Student: The target is a bacterial acyl carrier protein: MSRDEILAKVRDILVDQLGVDANAVTLEASFQDDLNADSLDLVELIMELEDQFGVKITDEEAQTLSTVGAAVDFIAARV

The starting binder is this nanobody, numbered sequentially: QVQLVESGGGSVQAGGSLRLSCAASGNTDGIDWMGWFRQGPGKEREGVASILVARGKAYYTDSVKGRFTISQDNAKNTIYLQMNSLKPEDTAMYFCAGLEELTTRPFDPELYDYWGRGTQVTVSS

Here is the predicted structure of the unmutated complex.
Amino acid sequence: MSRDEILAKVRDILVDQLGVDANAVTLEASFQDDLNADSLDLVELIMELEDQFGVKITDEEAQTLSTVGAAVDFIAARV
Amino acid sequence: QVQLVESGGGSVQAGGSLRLSCAASGNTDGIDWMGWFRQGPGKEREGVASILVARGKAYYTDSVKGRFTISQDNAKNTIYLQMNSLKPEDTAMYFCAGLEELTTRPFDPELYDYWGRGTQVTVSS
Repeated sequence: MSRDEILAKVRDILVDQLGVDANAVTLEASFQDDLNADSLDLVELIMELEDQFGVKITDEEAQTLSTVGAAVDFIAARV
Repeated sequence: QVQLVESGGGSVQAGGSLRLSCAASGNTDGIDWMGWFRQGPGKEREGVASILVARGKAYYTDSVKGRFTISQDNAKNTIYLQMNSLKPEDTAMYFCAGLEELTTRPFDPELYDYWGRGTQVTVSS
């Protein structure tokens, strides 16, 4: 799965779960600072990423995934 | 102090359905996740379904997706597991569990704080 395909799926998840504008979902966007995700939103996001991509993400790993790009890179390395 | 009591287990033929209930009592305000776990003969305890209590959002392991539904009734402090299209492989002791931690690993039984005594589900072929 290409990085672009992963980004497209991640963008769809964020638009659906957070109600953000698709154009706001850039690789540099911070989930909390730019996309206004709270703690519950982050847990739901991580769970949805695991479900959609078939990856496992520990709580410690999730703490390192602060931006869209970090999440895309994490997934790309494991799919 | 949280007590969890499961009910609804029993024997059913393959393809059948069962509905499990888990009544929670005591100080449940701190519970972030509620979940169903199971342990089959000669197997380790494994996650089945978990629900993020604040949002009512349900999550499932792959082996039960599309067949099982976890739900909650906050007015009764109760969660349910609707099990459809049951298979002999679903035979296990089923446990209700509660977790006072907001984690991204709600299927890890080692994290859970409270456990019921379990209810047996047996699926014959």

Tutor: Every structure and binding outcome here is computed, not measured.

Student: Does the binder stick better with valine in place of its Arg105 and leucine in place of its Phe107?

Tutor: No, predicted binding stays roughly where it was. Arg105 and its replacement both only graze the target near Asp59, and the leucine gives up just a faint touch on target Met47. Neither seems to contribute much here. The starting design remains the parent, the best so far, on which each variant is built.

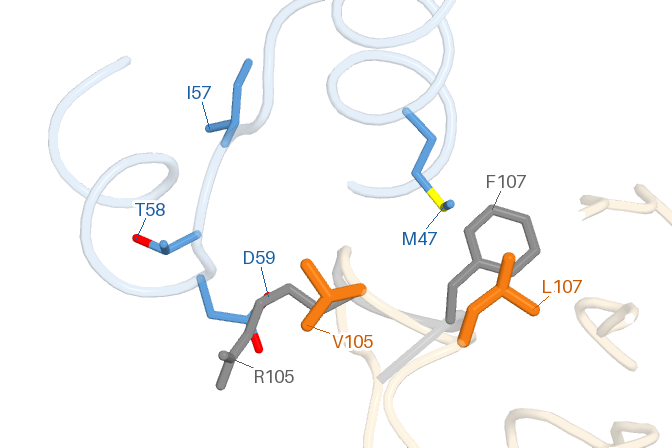
Valine replacing Arg105 and leucine replacing Phe107, with old side chains gray, new ones orange, and target Met47, Ile57, Thr58 and Asp59 blue. In every panel, a dashed line is a polar contact in that particular model; some don't hold up in repeat predictions, and the text doesn't count them.

Student: Does glycine in place of Leu52, with valine in place of Thr103, reduce binding?

Tutor: Yes, predicted binding falls sharply. In the parent, Leu52 rests against target Leu40 and Glu44, and Thr103 hydrogen-bonds to target Asp59. The variant cannot be placed reliably. Glycine removes a packing side chain and valine removes a hydroxyl, so either could be responsible.

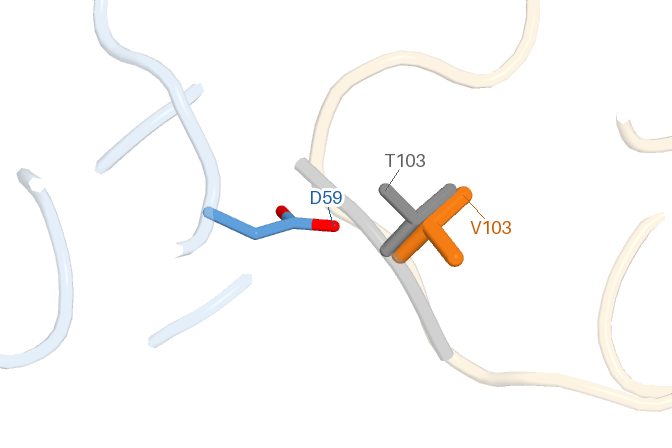
Valine replacing Thr103, shown with target Asp59.

Student: Is threonine in place of Leu52, with glycine in place of Arg55, an upgrade?

Tutor: No, more of a predicted sidegrade, so the parent stays. Arg55's salt bridges to target Asp38, Asp41 and Glu44 disappear. However, Thr52 keeps leucine's packing partners and adds a hydrogen bond to target Glu44, which binder Lys57 now also touches. These gains may offset the loss.

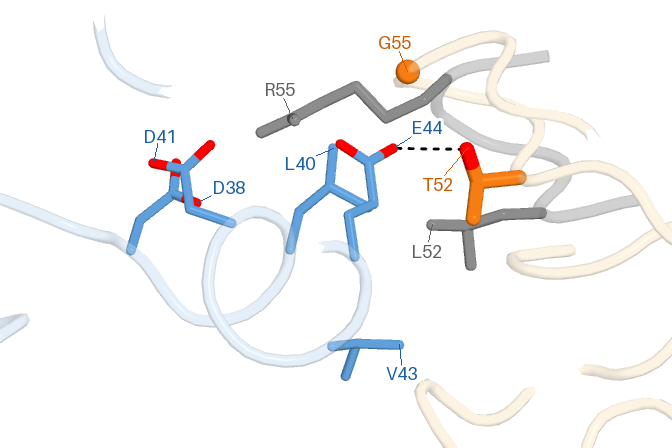
Glycine replacing Arg55 and threonine replacing Leu52, with target Asp38, Leu40, Asp41 and Glu44.

Student: Suppose phenylalanine were in place of both Tyr59 and Leu102. Would this be a poorer binder?

Tutor: Yes, a far poorer one by prediction, with no dependable bound structure. The parent's Tyr59 lies on target Met47, while Leu102 fits against target Ser39, Leu40 and Val43. A rigid ring may be too bulky for that helical patch, though the two mutations are not separated here.

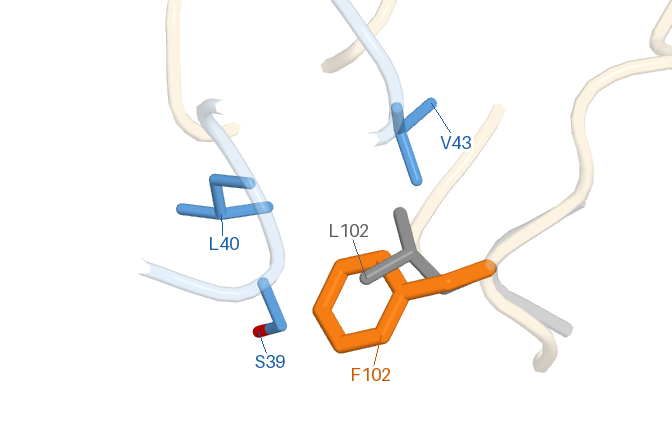
Phenylalanine replacing Leu102, with target Ser39, Leu40 and Val43.

Student: Is the variant with lysine in place of Tyr59 and leucine in place of Thr104 better, worse or the same?

Tutor: About the same in predicted binding, and it is not kept. Lys59 trades packing on target Met47 for a salt bridge to target Glu50. Leu104 loses threonine's side-chain hydrogen bond to target Asp59, but keeps the backbone one and still covers target Val43 and Ile46.

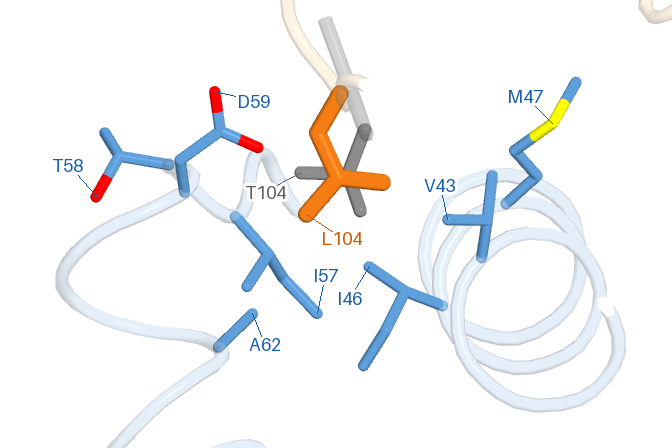
Leucine replacing Thr104, with target residues including Val43, Ile46 and Asp59.

Student: Does binding improve with isoleucine in place of Thr28, lysine in place of Arg55 and phenylalanine in place of Tyr59?

Tutor: Yes, predicted binding improves, and this becomes the parent. Lys55 keeps the salt bridges to target Asp41 and Glu44, though not Asp38. Phe59 still covers target Met47, and Ile28 makes no lasting contact. Binder Lys57 also gains contacts with target Glu44 and Glu48. No single mutation can take the credit.

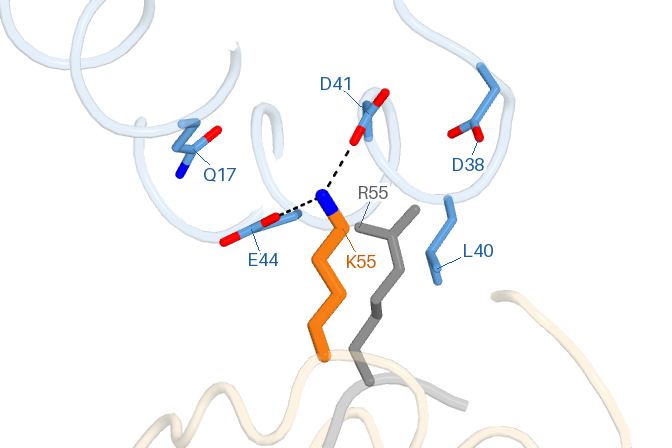
Lysine replacing Arg55, with target Asp38, Leu40, Asp41 and Glu44.

Student: Is binding reduced by arginine in place of Lys55, tyrosine in place of Phe59 and glycine in place of Glu101?

Tutor: No, computed binding holds, and the parent stays. Arg55 regains target Asp38, Tyr59 keeps target Met47, and neither residue at binder position 101 makes a stable contact. Elsewhere, binder Thr104 gains a hydrogen bond to the backbone of target Ile57, while binder Trp33 and Lys57 lose contacts, perhaps evening things out.

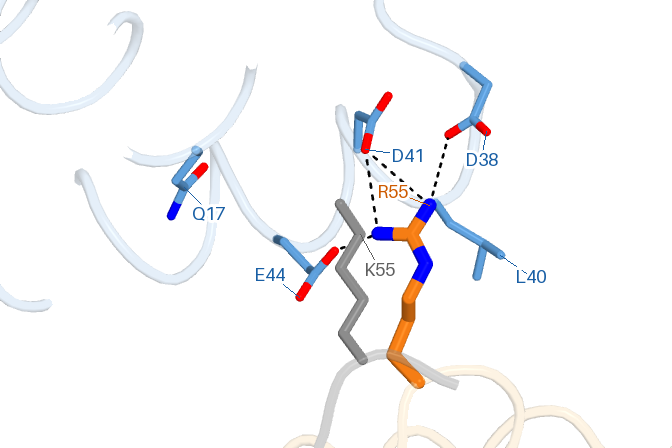
Arginine replacing Lys55, with target Asp38, Leu40, Asp41 and Glu44.

Student: Is serine in place of Thr103, with glutamate in place of Pro106, an upgrade?

Tutor: No, a large predicted downgrade, with no trustworthy pose. Serine could in principle keep Thr103's hydrogen bond to target Asp59. I suspect the glutamate more: it replaces a rigid proline lying on target Met47 and brings negative charge toward an acidic surface.

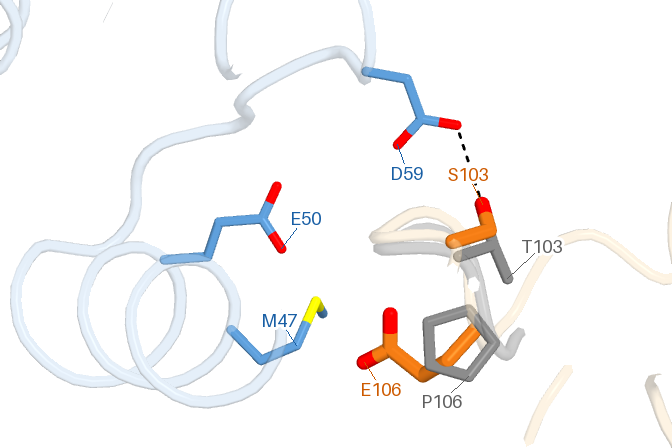
Serine replacing Thr103 and glutamate replacing Pro106, with target Met47, Glu50 and Asp59.

Student: With glycine in place of Phe59 and tyrosine in place of Leu102, would the binder be poorer?

Tutor: Yes, it is predicted to be much poorer, and its placement is uncertain. Glycine removes the ring that covers target Met47. Tyrosine is a second aromatic replacement for Leu102 to accompany a large loss, suggesting limited room beside target Leu40 and Val43.

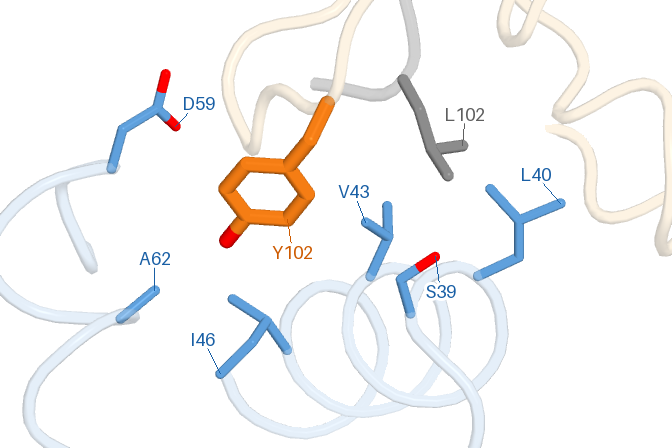
Tyrosine replacing Leu102, with target residues including Ser39, Leu40 and Val43.

Student: Is tyrosine in place of Asp32, with serine in place of Lys57, better, worse or the same?

Tutor: Better by prediction, and both mutations carry forward. Asp32 has no lasting contact, whereas Tyr32 leans on target Leu40, a hydrophobic partner suited to a ring. Ser57 gives up lysine's salt bridge to target Glu48 but hydrogen-bonds to target Glu44. Either or both may supply the gain.

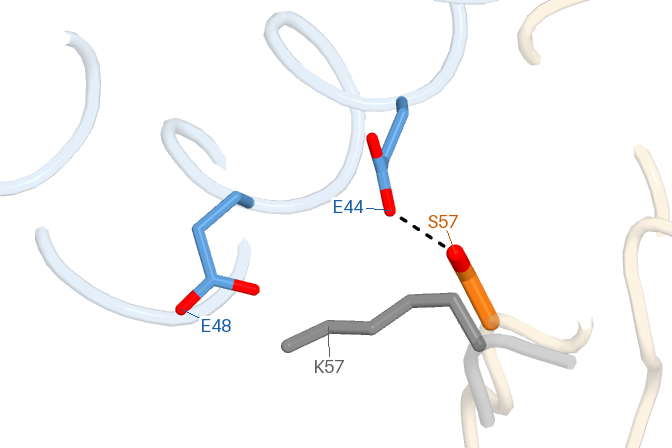
Serine replacing Lys57, with target Glu44 and Glu48.

Student: Does arginine in place of Ser57, with tyrosine in place of Phe59, make the binder stick better?

Tutor: No, modelled binding is far worse. Arg57 forms salt bridges to target Glu44 and Glu48, and Tyr59 stays on target Met47. Yet binder Trp33 loses target Val43, and binder Arg105 loses its salt bridge to target Asp59. Accommodating the long arginine may disturb the fit elsewhere.

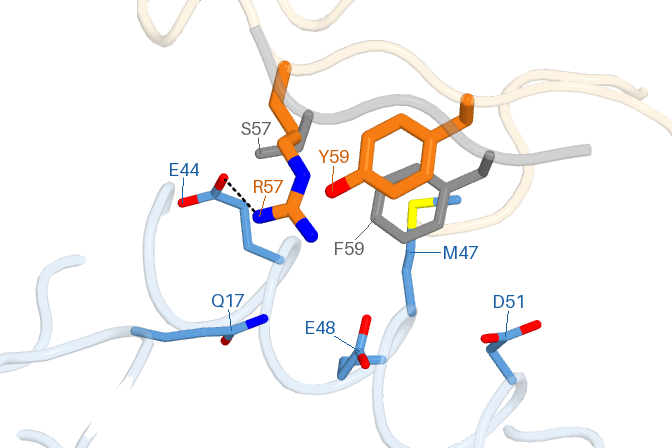
Arginine replacing Ser57 and tyrosine replacing Phe59, with target Glu44, Met47 and Glu48.

Student: Does binding drop with leucine in place of Tyr32, tyrosine in place of Thr104 and methionine in place of Pro106?

Tutor: Yes, it is predicted to drop steeply, and no reliable pose emerges. Three contacting side chains change together: Tyr32 on target Leu40, Pro106 on target Met47, and Thr104, which touches target Val43 and Ile46 while hydrogen-bonding to Asp59. Crowding by the new tyrosine is one possible cause.

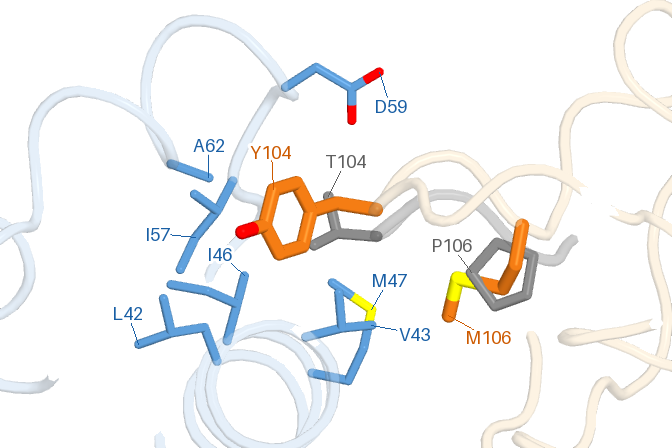
Tyrosine replacing Thr104 and methionine replacing Pro106, with target Val43, Ile46, Met47 and Asp59.

Student: Is leucine in place of Glu101, with glycine in place of Arg105, an upgrade?

Tutor: Yes, a predicted upgrade, and the new parent. Glu101 sits near the similarly charged target Asp59, while Leu101 makes no steady contact. Gly105 surrenders a salt bridge to that same aspartate. Relief of repulsion may help, as may a more flexible loop, but the earlier variant with glycine at 101 shows no net gain, so the cause is unsettled.

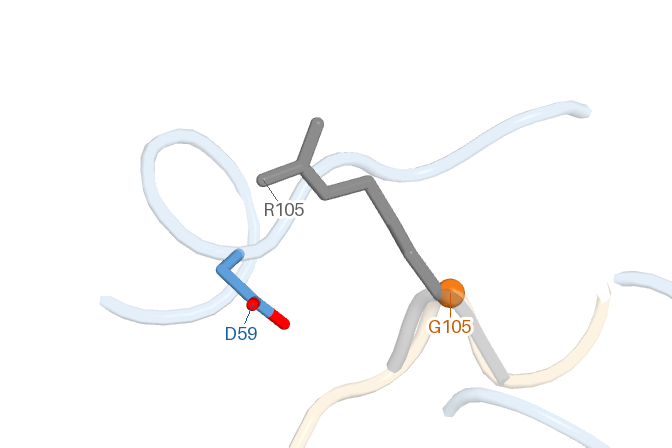
Glycine replacing Arg105, shown with target Asp59.

Student: Suppose phenylalanine were in place of both Thr103 and Pro106. Would binding be poorer?

Tutor: Yes, far poorer in the prediction, which finds no convincing pose. Phenylalanine cannot reproduce Thr103's hydrogen bond to target Asp59, and it is much larger than the proline resting on target Met47. This stretch of the binder's CDR3 loop probably needs compact residues.

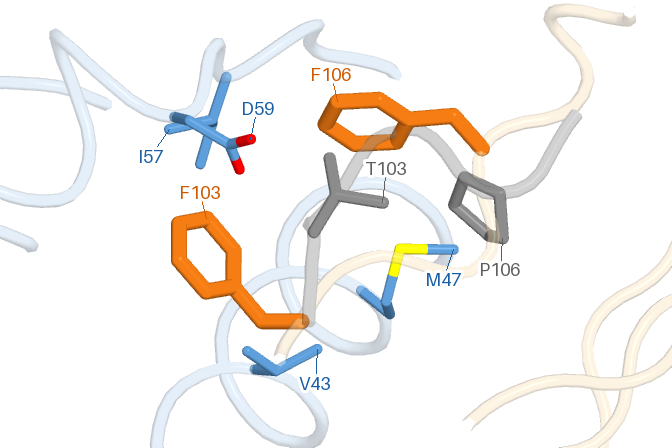
Phenylalanines replacing Thr103 and Pro106, overlaid on the parent's pose, with target Val43, Met47, Ile57 and Asp59.

Student: Is phenylalanine in place of Leu52, with histidine in place of Leu102, better, worse or the same?

Tutor: Much worse, as computed. Both parent leucines press on target Leu40, and flat rings may fit around it less well, with histidine also adding polarity. That is inference, because the variant's placement is too uncertain to reveal new contacts.

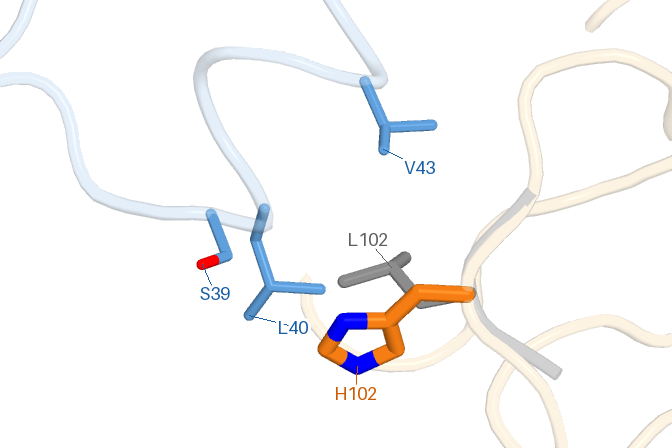
Histidine replacing Leu102, overlaid on the parent's pose, with target Ser39, Leu40 and Val43.

Student: Does phenylalanine in place of Ala54, with lysine in place of Thr103, improve binding?

Tutor: No, predicted binding is far worse. Locally things look reasonable: Phe54 still touches target Leu40, and Lys103 replaces the hydrogen bond to target Asp59 with a salt bridge. But the binder shifts, and its Thr104 loses a hydrogen bond to the backbone of target Ile57. The larger side chains may push it out of position.

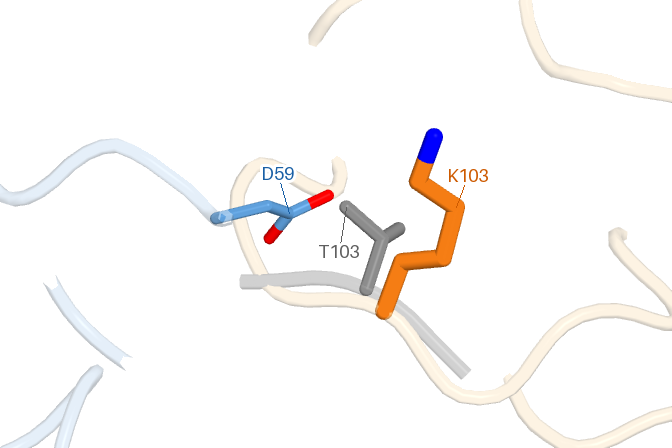
Lysine replacing Thr103, shown with target Asp59.

Student: Does arginine in place of both Lys55 and Ser57 reduce binding?

Tutor: Yes, it reduces predicted binding. Arg55 adds a salt bridge to target Asp38, and Arg57 pairs with target Glu44 and Glu48 and hydrogen-bonds to Gln17. However, binder Tyr32 and Ala54 both lose their packing against target Leu40, which may matter more than the extra charge pairs.

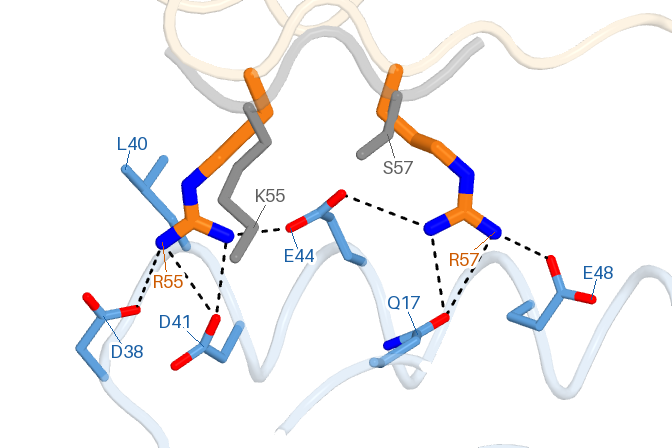
Arginines replacing Lys55 and Ser57, with target Gln17, Asp38, Leu40, Asp41, Glu44 and Glu48.

Student: Is isoleucine in place of Leu102, with valine in place of Phe107, an upgrade?

Tutor: No, a large predicted downgrade. Ile102 keeps target Leu40 and Val43 but loses Ser39, and Val107 loses a slight touch on target Met47. Binder Leu52 and Ala54 also come off target Leu40, and Lys55 loses its salt bridge to target Glu44. Isoleucine's different branching may unsettle the fit, though the valine could contribute.

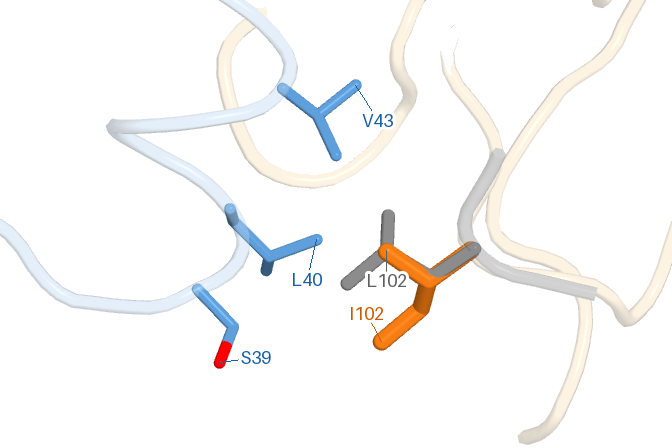
Isoleucine replacing Leu102, with target Ser39, Leu40 and Val43.

Student: Which design is best overall?

Tutor: The parent carrying Ile28, Tyr32, Lys55, Ser57, Phe59, Leu101 and Gly105. It is predicted to bind far better than the start, with a confidently modelled interface. Its sequence is: QVQLVESGGGSVQAGGSLRLSCAASGNIDGIYWMGWFRQGPGKEREGVASILVAKGSAFYTDSVKGRFTISQDNAKNTIYLQMNSLKPEDTAMYFCAGLELLTTGPFDPELYDYWGRGTQVTVSS

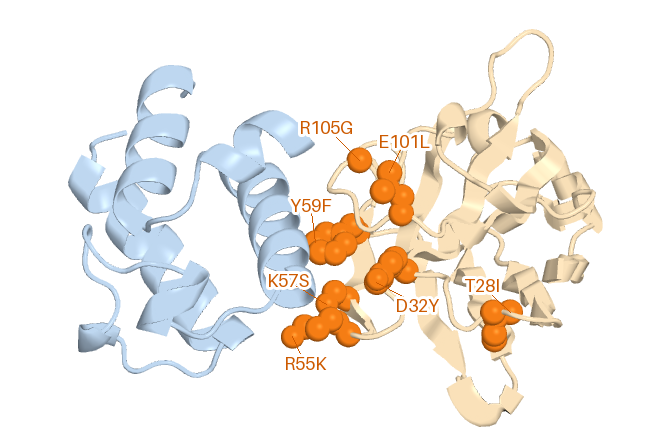
The final complex, with the target pale blue, the binder pale orange and side chains that differ from the start as orange spheres.

Student: What does this target want from a binder?

Tutor: The predictions favor close packing along its exposed hydrophobic helix face. Binder Tyr32, Leu52, Ala54 and Leu102 surround target Leu40, while binder Trp33, Phe59 and Pro106 cover target Met47. Leucine looks especially suitable at 102, since every variant replacing it fares far worse, although each carries another mutation.

Around that patch, they favor polar partners that fit the target's acids: binder Lys55 for Asp41 and Glu44, a small Ser57 for Glu44, Lys65 for Asp51, and the hydroxyls of Thr103 and Thr104 for Asp59. Thr104 also packs against target Val43 and Ile46. Replacing the binder's acidic residues at 32 and 101 accompanies gains.

They disfavor variants that replace Thr103 or Pro106, strip position 52 or 59 to glycine, or put arginine at 57, though none of these is isolated. Even on this acidic target, added salt bridges do not improve predicted binding when the surrounding fit suffers.